The starting design was a nanobody that lay against the S4 RNA-binding domain of Rhizobium meliloti tyrosine--tRNA ligase, pairing its CDR3 loop with a target strand.

Target sequence: LGLLTLLVRAGLAASNGEARRHVQGGAVRINDDQVSDERRVIGSGDVTGDGVIKLSLGKKKHLLVRPV

Starting nanobody: DVQLVESGGGLVQPGGSLRLSCAASGFTSSIKAMGWFRQAPGKEREFIGAIFTNDGKTYYAVSEKGRFTISRDNSKNTLYLQMNSLRPEDTAVYYCAASISRFIVLQVPSEYNYWGQGTLVTVSS

Folding the sequences together gives this model.
Amino acid sequence: LGLLTLLVRAGLAASNGEARRHVQGGAVRINDDQVSDERRVIGSGDVTGDGVIKLSLGKKKHLLVRPV
Amino acid sequence: DVQLVESGGGLVQPGGSLRLSCAASGFTSSIKAMGWFRQAPGKEREFIGAIFTNDGKTYYAVSEKGRFTISRDNSKNTLYLQMNSLRPEDTAVYYCAASISRFIVLQVPSEYNYWGQGTLVTVSS
Repeated sequence: LGLLTLLVRAGLAASNGEARRHVQGGAVRINDDQVSDERRVIGSGDVTGDGVIKLSLGKKKHLLVRPV
Repeated sequence: DVQLVESGGGLVQPGGSLRLSCAASGFTSSIKAMGWFRQAPGKEREFIGAIFTNDGKTYYAVSEKGRFTISRDNSKNTLYLQMNSLRPEDTAVYYCAASISRFIVLQVPSEYNYWGQGTLVTVSS
């Protein structure tokens, strides 16, 4: 699943263009690590010991994502 | 197809407790996650928490930490929400939801494939 698609699906961006701007602006984190590559693919390899992937926009918006 | 039916709602005084149930039927082996949401008058549906069927791990919205507990009876395909220390602001229609997706954003209602009809909880003196 692509990072931009995930951001739109999560409701953190209204469009792929907005999602890309968030990534390029340094506001997006996966498991608290900043992601600058808009082509990032998110999958089971990103799952932490908690069993989920944490998706963040800025300091206030955090969502939990789980591939099964 | 999956059907979800909530029960257990009603009128409760502030400080009280209530346990909600959600009975799942139909093709329940396909369910990957179940969750509770609520909707107060004039507000959007709000995520409360979810449980995964494969390992039983639970996740809660930060705002509900400590007062609400989600559990599931695998043998009955029933999801529970235990609500303690209830307040008037907890008044809402409470919804059970289920997802069959292999990849889910837990807090997003559109990620859930099946929904119950809701059960009303009113917290008032």

All structures and binding outcomes here were computed, and none came from an assay. Residues are numbered sequentially along each chain, not by an antibody scheme.

In CDR3, Arg102, Ile104 and Leu106 made backbone hydrogen bonds with target Val68, Arg66 and Leu64, respectively, while Glu111 formed a salt bridge with Arg9 on a target helix. In CDR2, Phe52, Asn54 and Asp55 gathered around target Arg66. This design was the first reference, the running best from which each variant was made and against which it was judged.

## Phe52Trp/Val105Trp

Phe52 rested on target Arg66, and Val105 on target Ala10, Leu63 and Val65. With tryptophan at both positions, computed binding fell sharply. No reliable pose emerged, though either large ring may have crowded the interface.

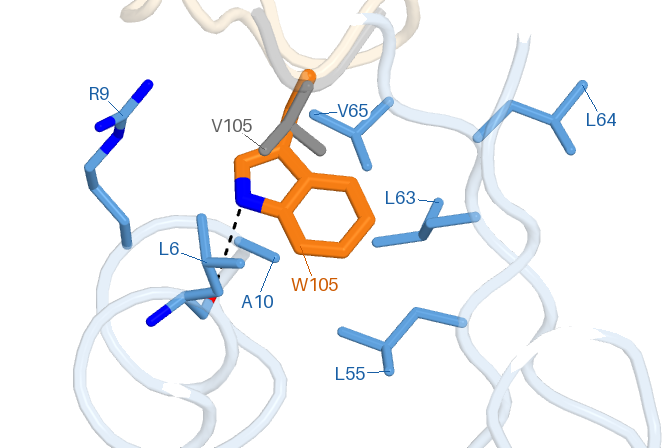
Val105Trp near target Ala10, Leu63 and Val65, with the old side chain gray, the new one orange and target residues blue. Here and below, any dashes link polar atoms that lie close in one sampled model; the discussion ignores those that don't recur across predictions.

## Val105Ile

This swap added one carbon to Val105, which sat between the target's helix and strand. The variant was expected to be a stronger binder and became the reference. Ile105 kept valine's contacts and also reached target Leu6 and Arg9, probably filling the hydrophobic space more completely.

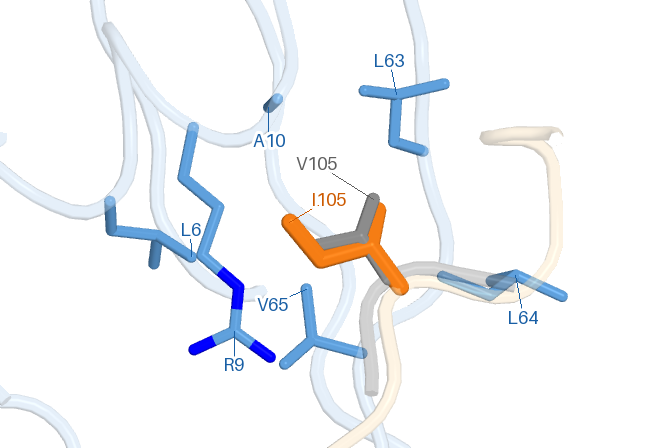
Val105Ile among target Leu6, Arg9, Ala10, Leu63 and Val65.

## Ile104Val/Gln107Glu

Ile104 paired with the backbone of target Arg66, while Gln107 lay against target Leu63 and Leu64, hydrogen-bonding to the latter's backbone. The swaps were expected to reduce affinity greatly. The complex could not be modelled reliably, but a charge beside those leucines may have been costly.

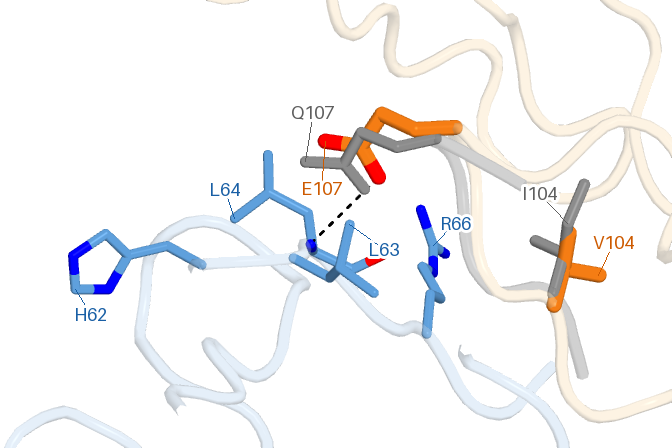
Ile104Val/Gln107Glu beside target Leu63, Leu64 and Arg66.

## Gln107Phe

Here only Gln107, with its hydrogen bond to target Leu64, was replaced. Computed binding dropped steeply, and the nanobody's placement became uncertain. Phenylalanine's bulk and lack of a polar group could both have contributed.

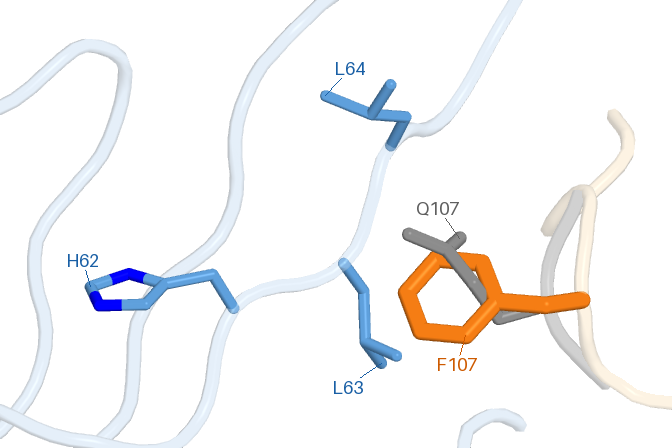
Gln107Phe with target His62, Leu63 and Leu64.

## Ser101Arg/Phe103Ile

Ser101 had no lasting contact, whereas Phe103 touched target Leu1, Leu6, Val65 and Pro67. The pair was expected to enhance affinity greatly and was carried forward. Ile103 retained target Leu1, Pro67 and a backbone hydrogen bond to Arg9. Elsewhere, Lys32 met target Val68 and Tyr59 met target Arg66. The smaller residue may have let the nanobody settle better, although neither swap was tested alone. Arg101 lay near the like charge of target Arg9, which does not explain a gain.

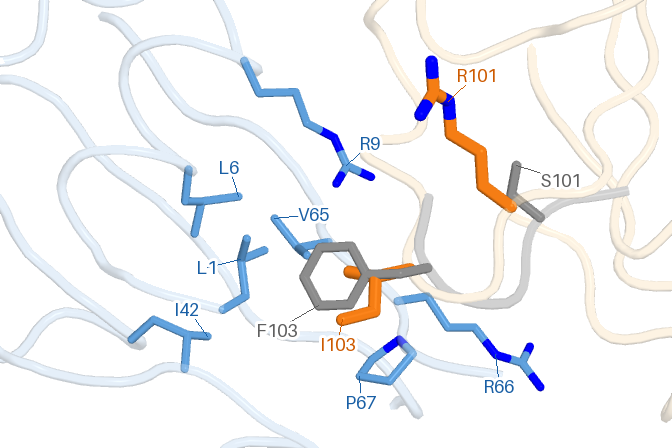
Ser101Arg/Phe103Ile near target Leu1, Arg9 and Pro67.

## Ile103Pro/Gln107Tyr

Ile103 touched target Leu1 and Pro67, and Gln107 bonded to target Leu64. This variant was expected to be a far weaker binder. It gave no dependable pose. Proline may have distorted the loop, and tyrosine resembles the phenylalanine that had already fared badly at 107.

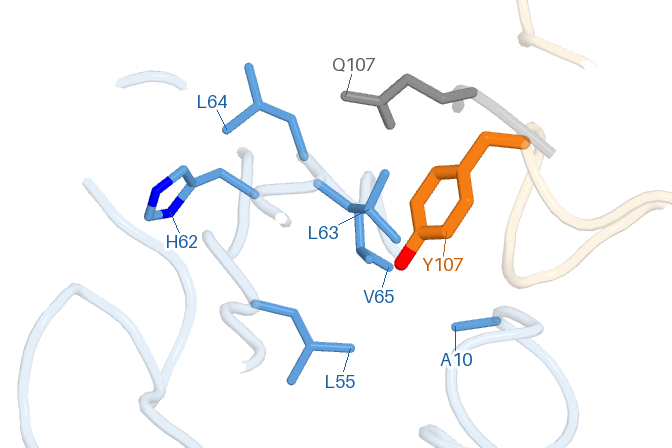
Gln107Tyr beside target His62, Leu63 and Leu64.

## Arg101Pro/Leu106Ile

Arg101 sat near target Arg9, and Leu106 lay against target Leu64. Computed binding went down a long way. Ile106 kept its backbone pairing and reached target Arg66, but Pro101 made no lasting contact and Ile103 lost target Leu1. Proline's rigidity possibly outweighed any relief from charge repulsion.

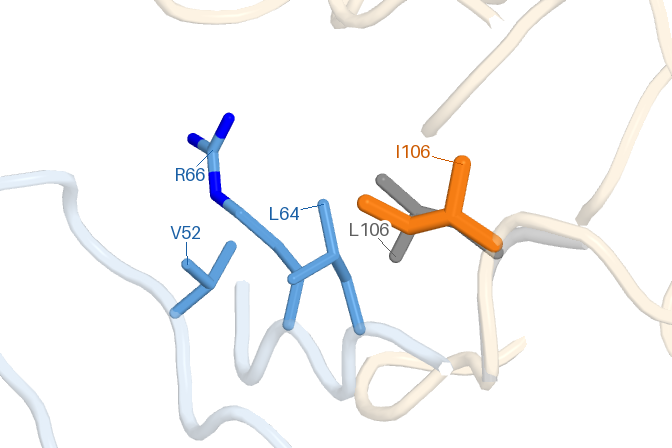
Leu106Ile with target Val52, Leu64 and Arg66.

## Leu106Ile/Gln107Thr

Both original residues held target Leu64 through packing and hydrogen bonds. Exchanging them was expected to reduce affinity severely. The replacements kept those contacts, yet Lys32 and Phe52 left target Val68, and Tyr59 lost its bond to target Asp50. Two more beta-branched residues may have shifted the nanobody's seating.

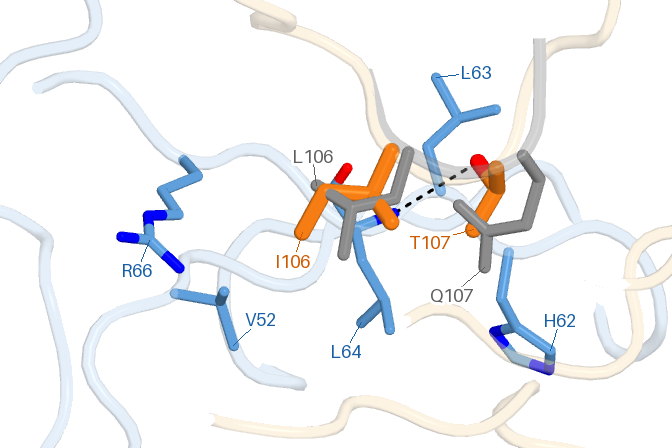
Leu106Ile/Gln107Thr along target Leu63, Leu64 and Arg66.

## Thr53Ser/Leu106Ile

Thr53 had no regular target partner, while Leu106 paired with target Leu64. Computed binding went up, making this the reference. Ile106 again reached target Arg66, and Lys57 gained a salt bridge with target Asp50. Either swap could have helped, but the result suggests that the two preceding losses involved the swaps accompanying Leu106Ile.

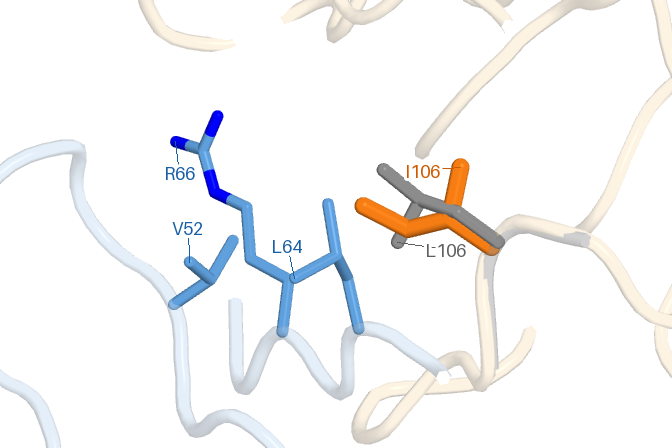
Leu106Ile facing target Val52, Leu64 and Arg66.

## Tyr59Arg/Arg101Tyr

Tyr59 lay against target Val52 and Arg66, hydrogen-bonding to that arginine and the target's Asp50 backbone. Arg101 neighboured target Arg9. A much weaker binder was predicted. Arg59 lost target Arg66, perhaps through repulsion, Tyr101 only grazed target Arg9, and the Lys57 salt bridge disappeared.

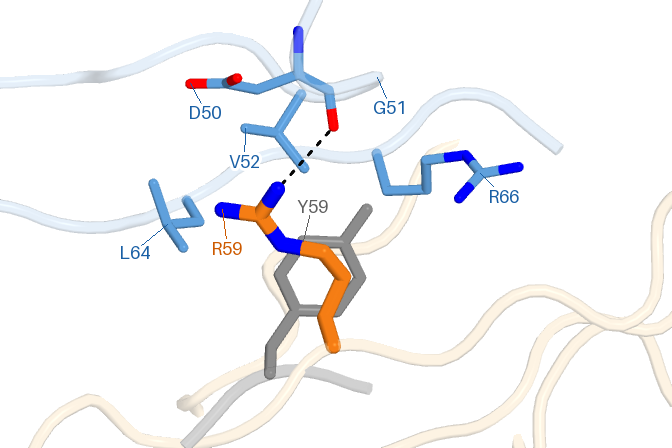
Tyr59Arg near target Asp50, Val52 and Arg66.

## Ile105Val/Val108Thr

Ile105 bridged the target's helix and strand, and Val108 covered target Ala10. With both swapped, computed binding fell heavily. Val105 touched only target Arg9 and Ala10, which Thr108 scarcely reached. Lost hydrophobic packing was the likely cause, consistent with the earlier Val105Ile result.

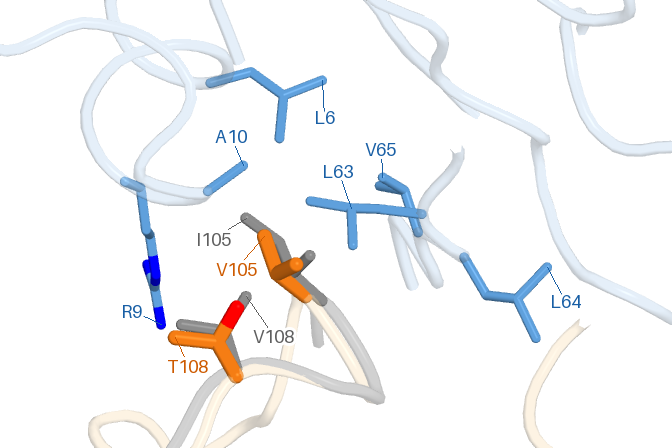
Ile105Val/Val108Thr near target Leu6, Arg9, Ala10 and Val65.

## Tyr59Asp

Tyr59, which spanned target Asp50, Val52 and Arg66, gave way to a short acid. The swap was expected to reduce affinity. Asp59 formed a salt bridge with target Arg66, but this apparently could not repay the loss of ring packing and hydrogen bonds, including Asn54's bond to the same arginine.

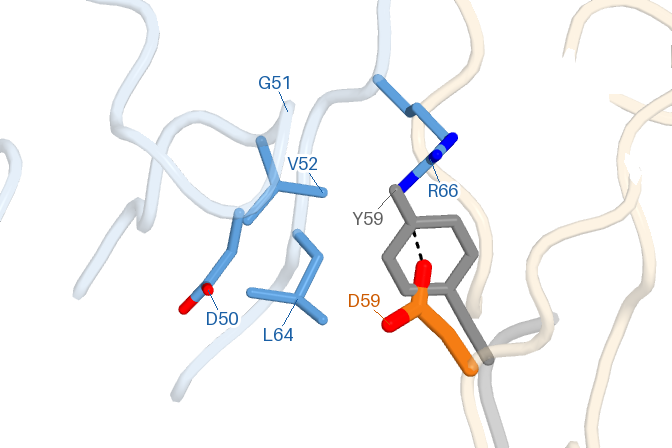
Tyr59Asp with target Asp50, Val52 and Arg66.

## Tyr59Trp/Arg102Trp

Tyr59 hydrogen-bonded to target Asp50 and Arg66, and Arg102 paired with target Val68. The variant was expected to be a much weaker binder. Trp102 kept its pairing and added packing, but Trp59 made neither of tyrosine's bonds, and Lys57 lost its salt bridge. The missing hydroxyl may have mattered more than the added surface.

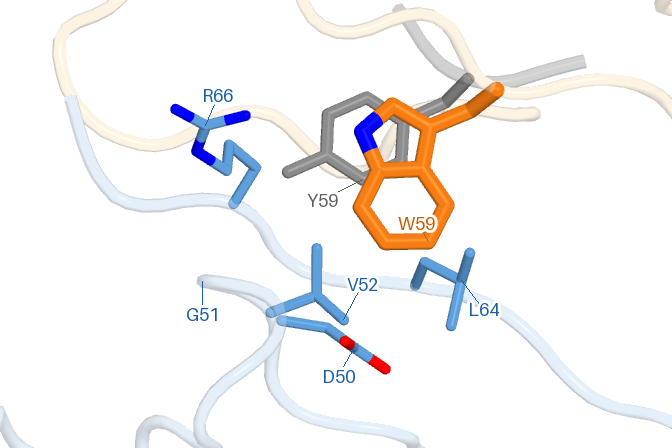
Tyr59Trp beside target Asp50, Val52 and Leu64.

## Ser110Glu

Ser110 only brushed target Arg9. With glutamate there, computed binding stayed about level, and the reference was retained. Glu110 found no stable partner, so its charge probably faced solvent.

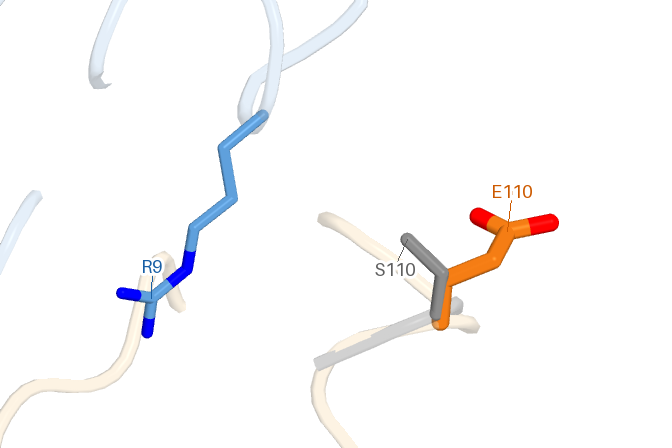
Ser110Glu and target Arg9.

## Ile103Glu/Ile106Asn

Ile103 rested on target Leu1 and Pro67, and Ile106 on target Leu64 and Arg66. These swaps were expected to reduce affinity drastically. No trustworthy pose resulted, but polar groups would plausibly be poor partners for these largely nonpolar surfaces.

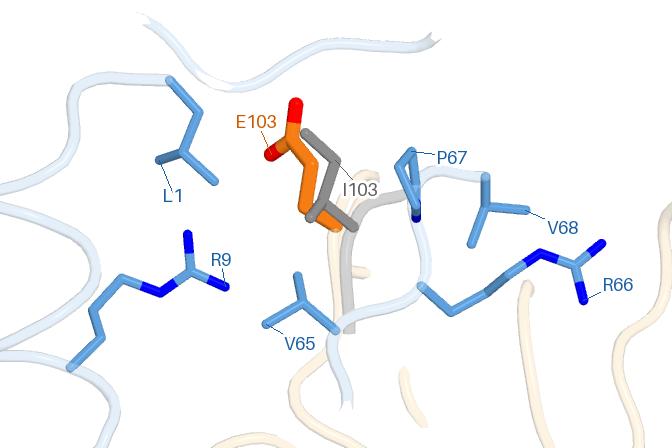
Ile103Glu near target Leu1, Arg9 and Pro67.

## Phe52Val/Glu111Leu

Phe52 covered target Arg66 and Val68, while Glu111 balanced the charge of target Arg9. Computed binding declined sharply. Val52 no longer reached target Val68, and Leu111 touched target Arg9 without a salt bridge. Either loss could have been responsible.

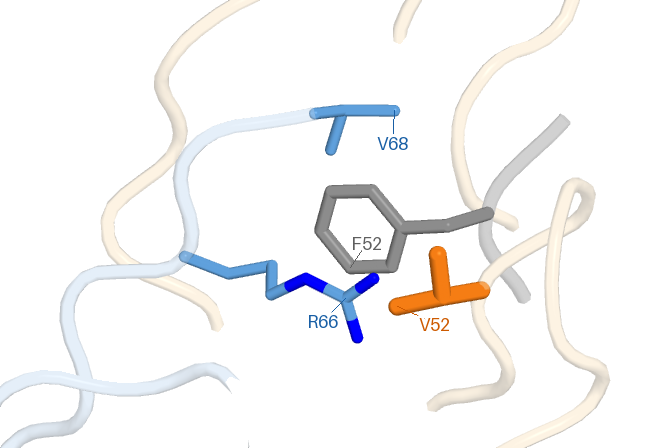
Phe52Val beside target Arg66 and Val68.

## Ser110Asp

Aspartate replaced Ser110 at its glancing contact with target Arg9. Expected affinity was essentially unchanged, and the swap was not kept. Like glutamate, it made no persistent contact, suggesting that this position lay at the interface's margin.

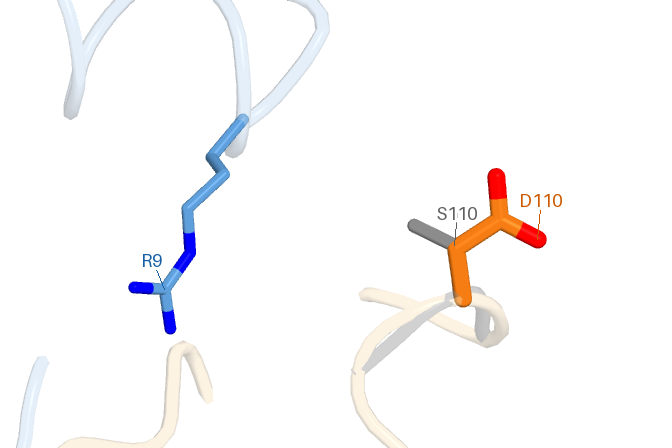
Ser110Asp and target Arg9.

## Ile105Leu/Ile106Leu

Ile105 nestled between target helix and strand, and Ile106 touched target Leu64 and Arg66. The double leucine variant was expected to bind far more weakly. Both leucines kept the same partners, so their own contacts do not explain the drop. Altered branching may have nudged CDR2, where Lys57 lost target Asp50 and Tyr59 lost its packing against target Arg66.

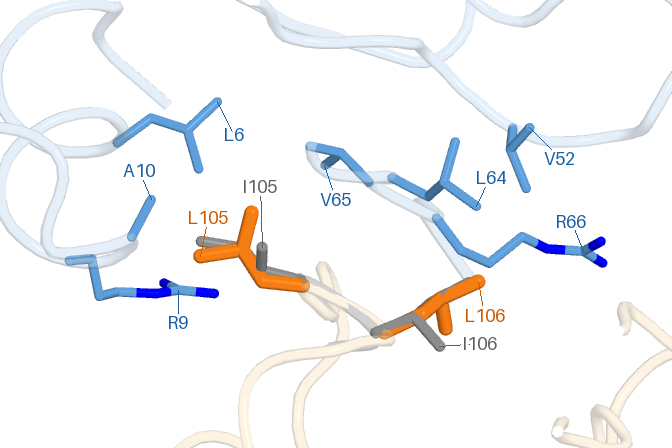
Ile105Leu/Ile106Leu among target Leu6, Ala10, Leu64 and Arg66.

## The final design and the target's preferences

The best design was the Thr53Ser/Leu106Ile variant, which carried Thr53Ser/Ser101Arg/Phe103Ile/Val105Ile/Leu106Ile relative to the start. Its interface was modelled with confidence, and it was expected to be a far stronger binder than the starting nanobody.

Final nanobody: DVQLVESGGGLVQPGGSLRLSCAASGFTSSIKAMGWFRQAPGKEREFIGAIFSNDGKTYYAVSEKGRFTISRDNSKNTLYLQMNSLRPEDTAVYYCAASIRRIIIIQVPSEYNYWGQGTLVTVSS

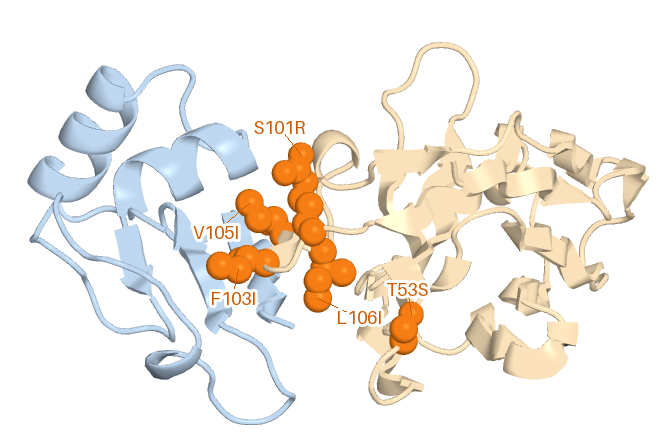
The final complex, with the target pale blue, the binder pale orange and side chains that differ from the start as orange spheres.

The predictions favor a CDR3 whose backbone pairs with the target through binder positions 102, 104 and 106, supported by medium-sized hydrophobic side chains. Isoleucine at 105 has the clearest evidence, since the isoleucines at 103 and 106 arrived with other swaps. Glutamine at 107 supplies both packing and a hydrogen bond, and valine at 108 covers target Ala10.

Around this core, the predictions favor Phe52, Asn54, Asp55 and Tyr59 surrounding target Arg66, Lys57 facing target Asp50, and Glu111 facing target Arg9. They disfavor replacing Tyr59 or Gln107, and show no benefit from an acid at 110. On the weaker evidence of paired swaps, they also argue against proline at 101 or 103, tryptophan at 52 or 105, and polar residues at 103, 106 or 108.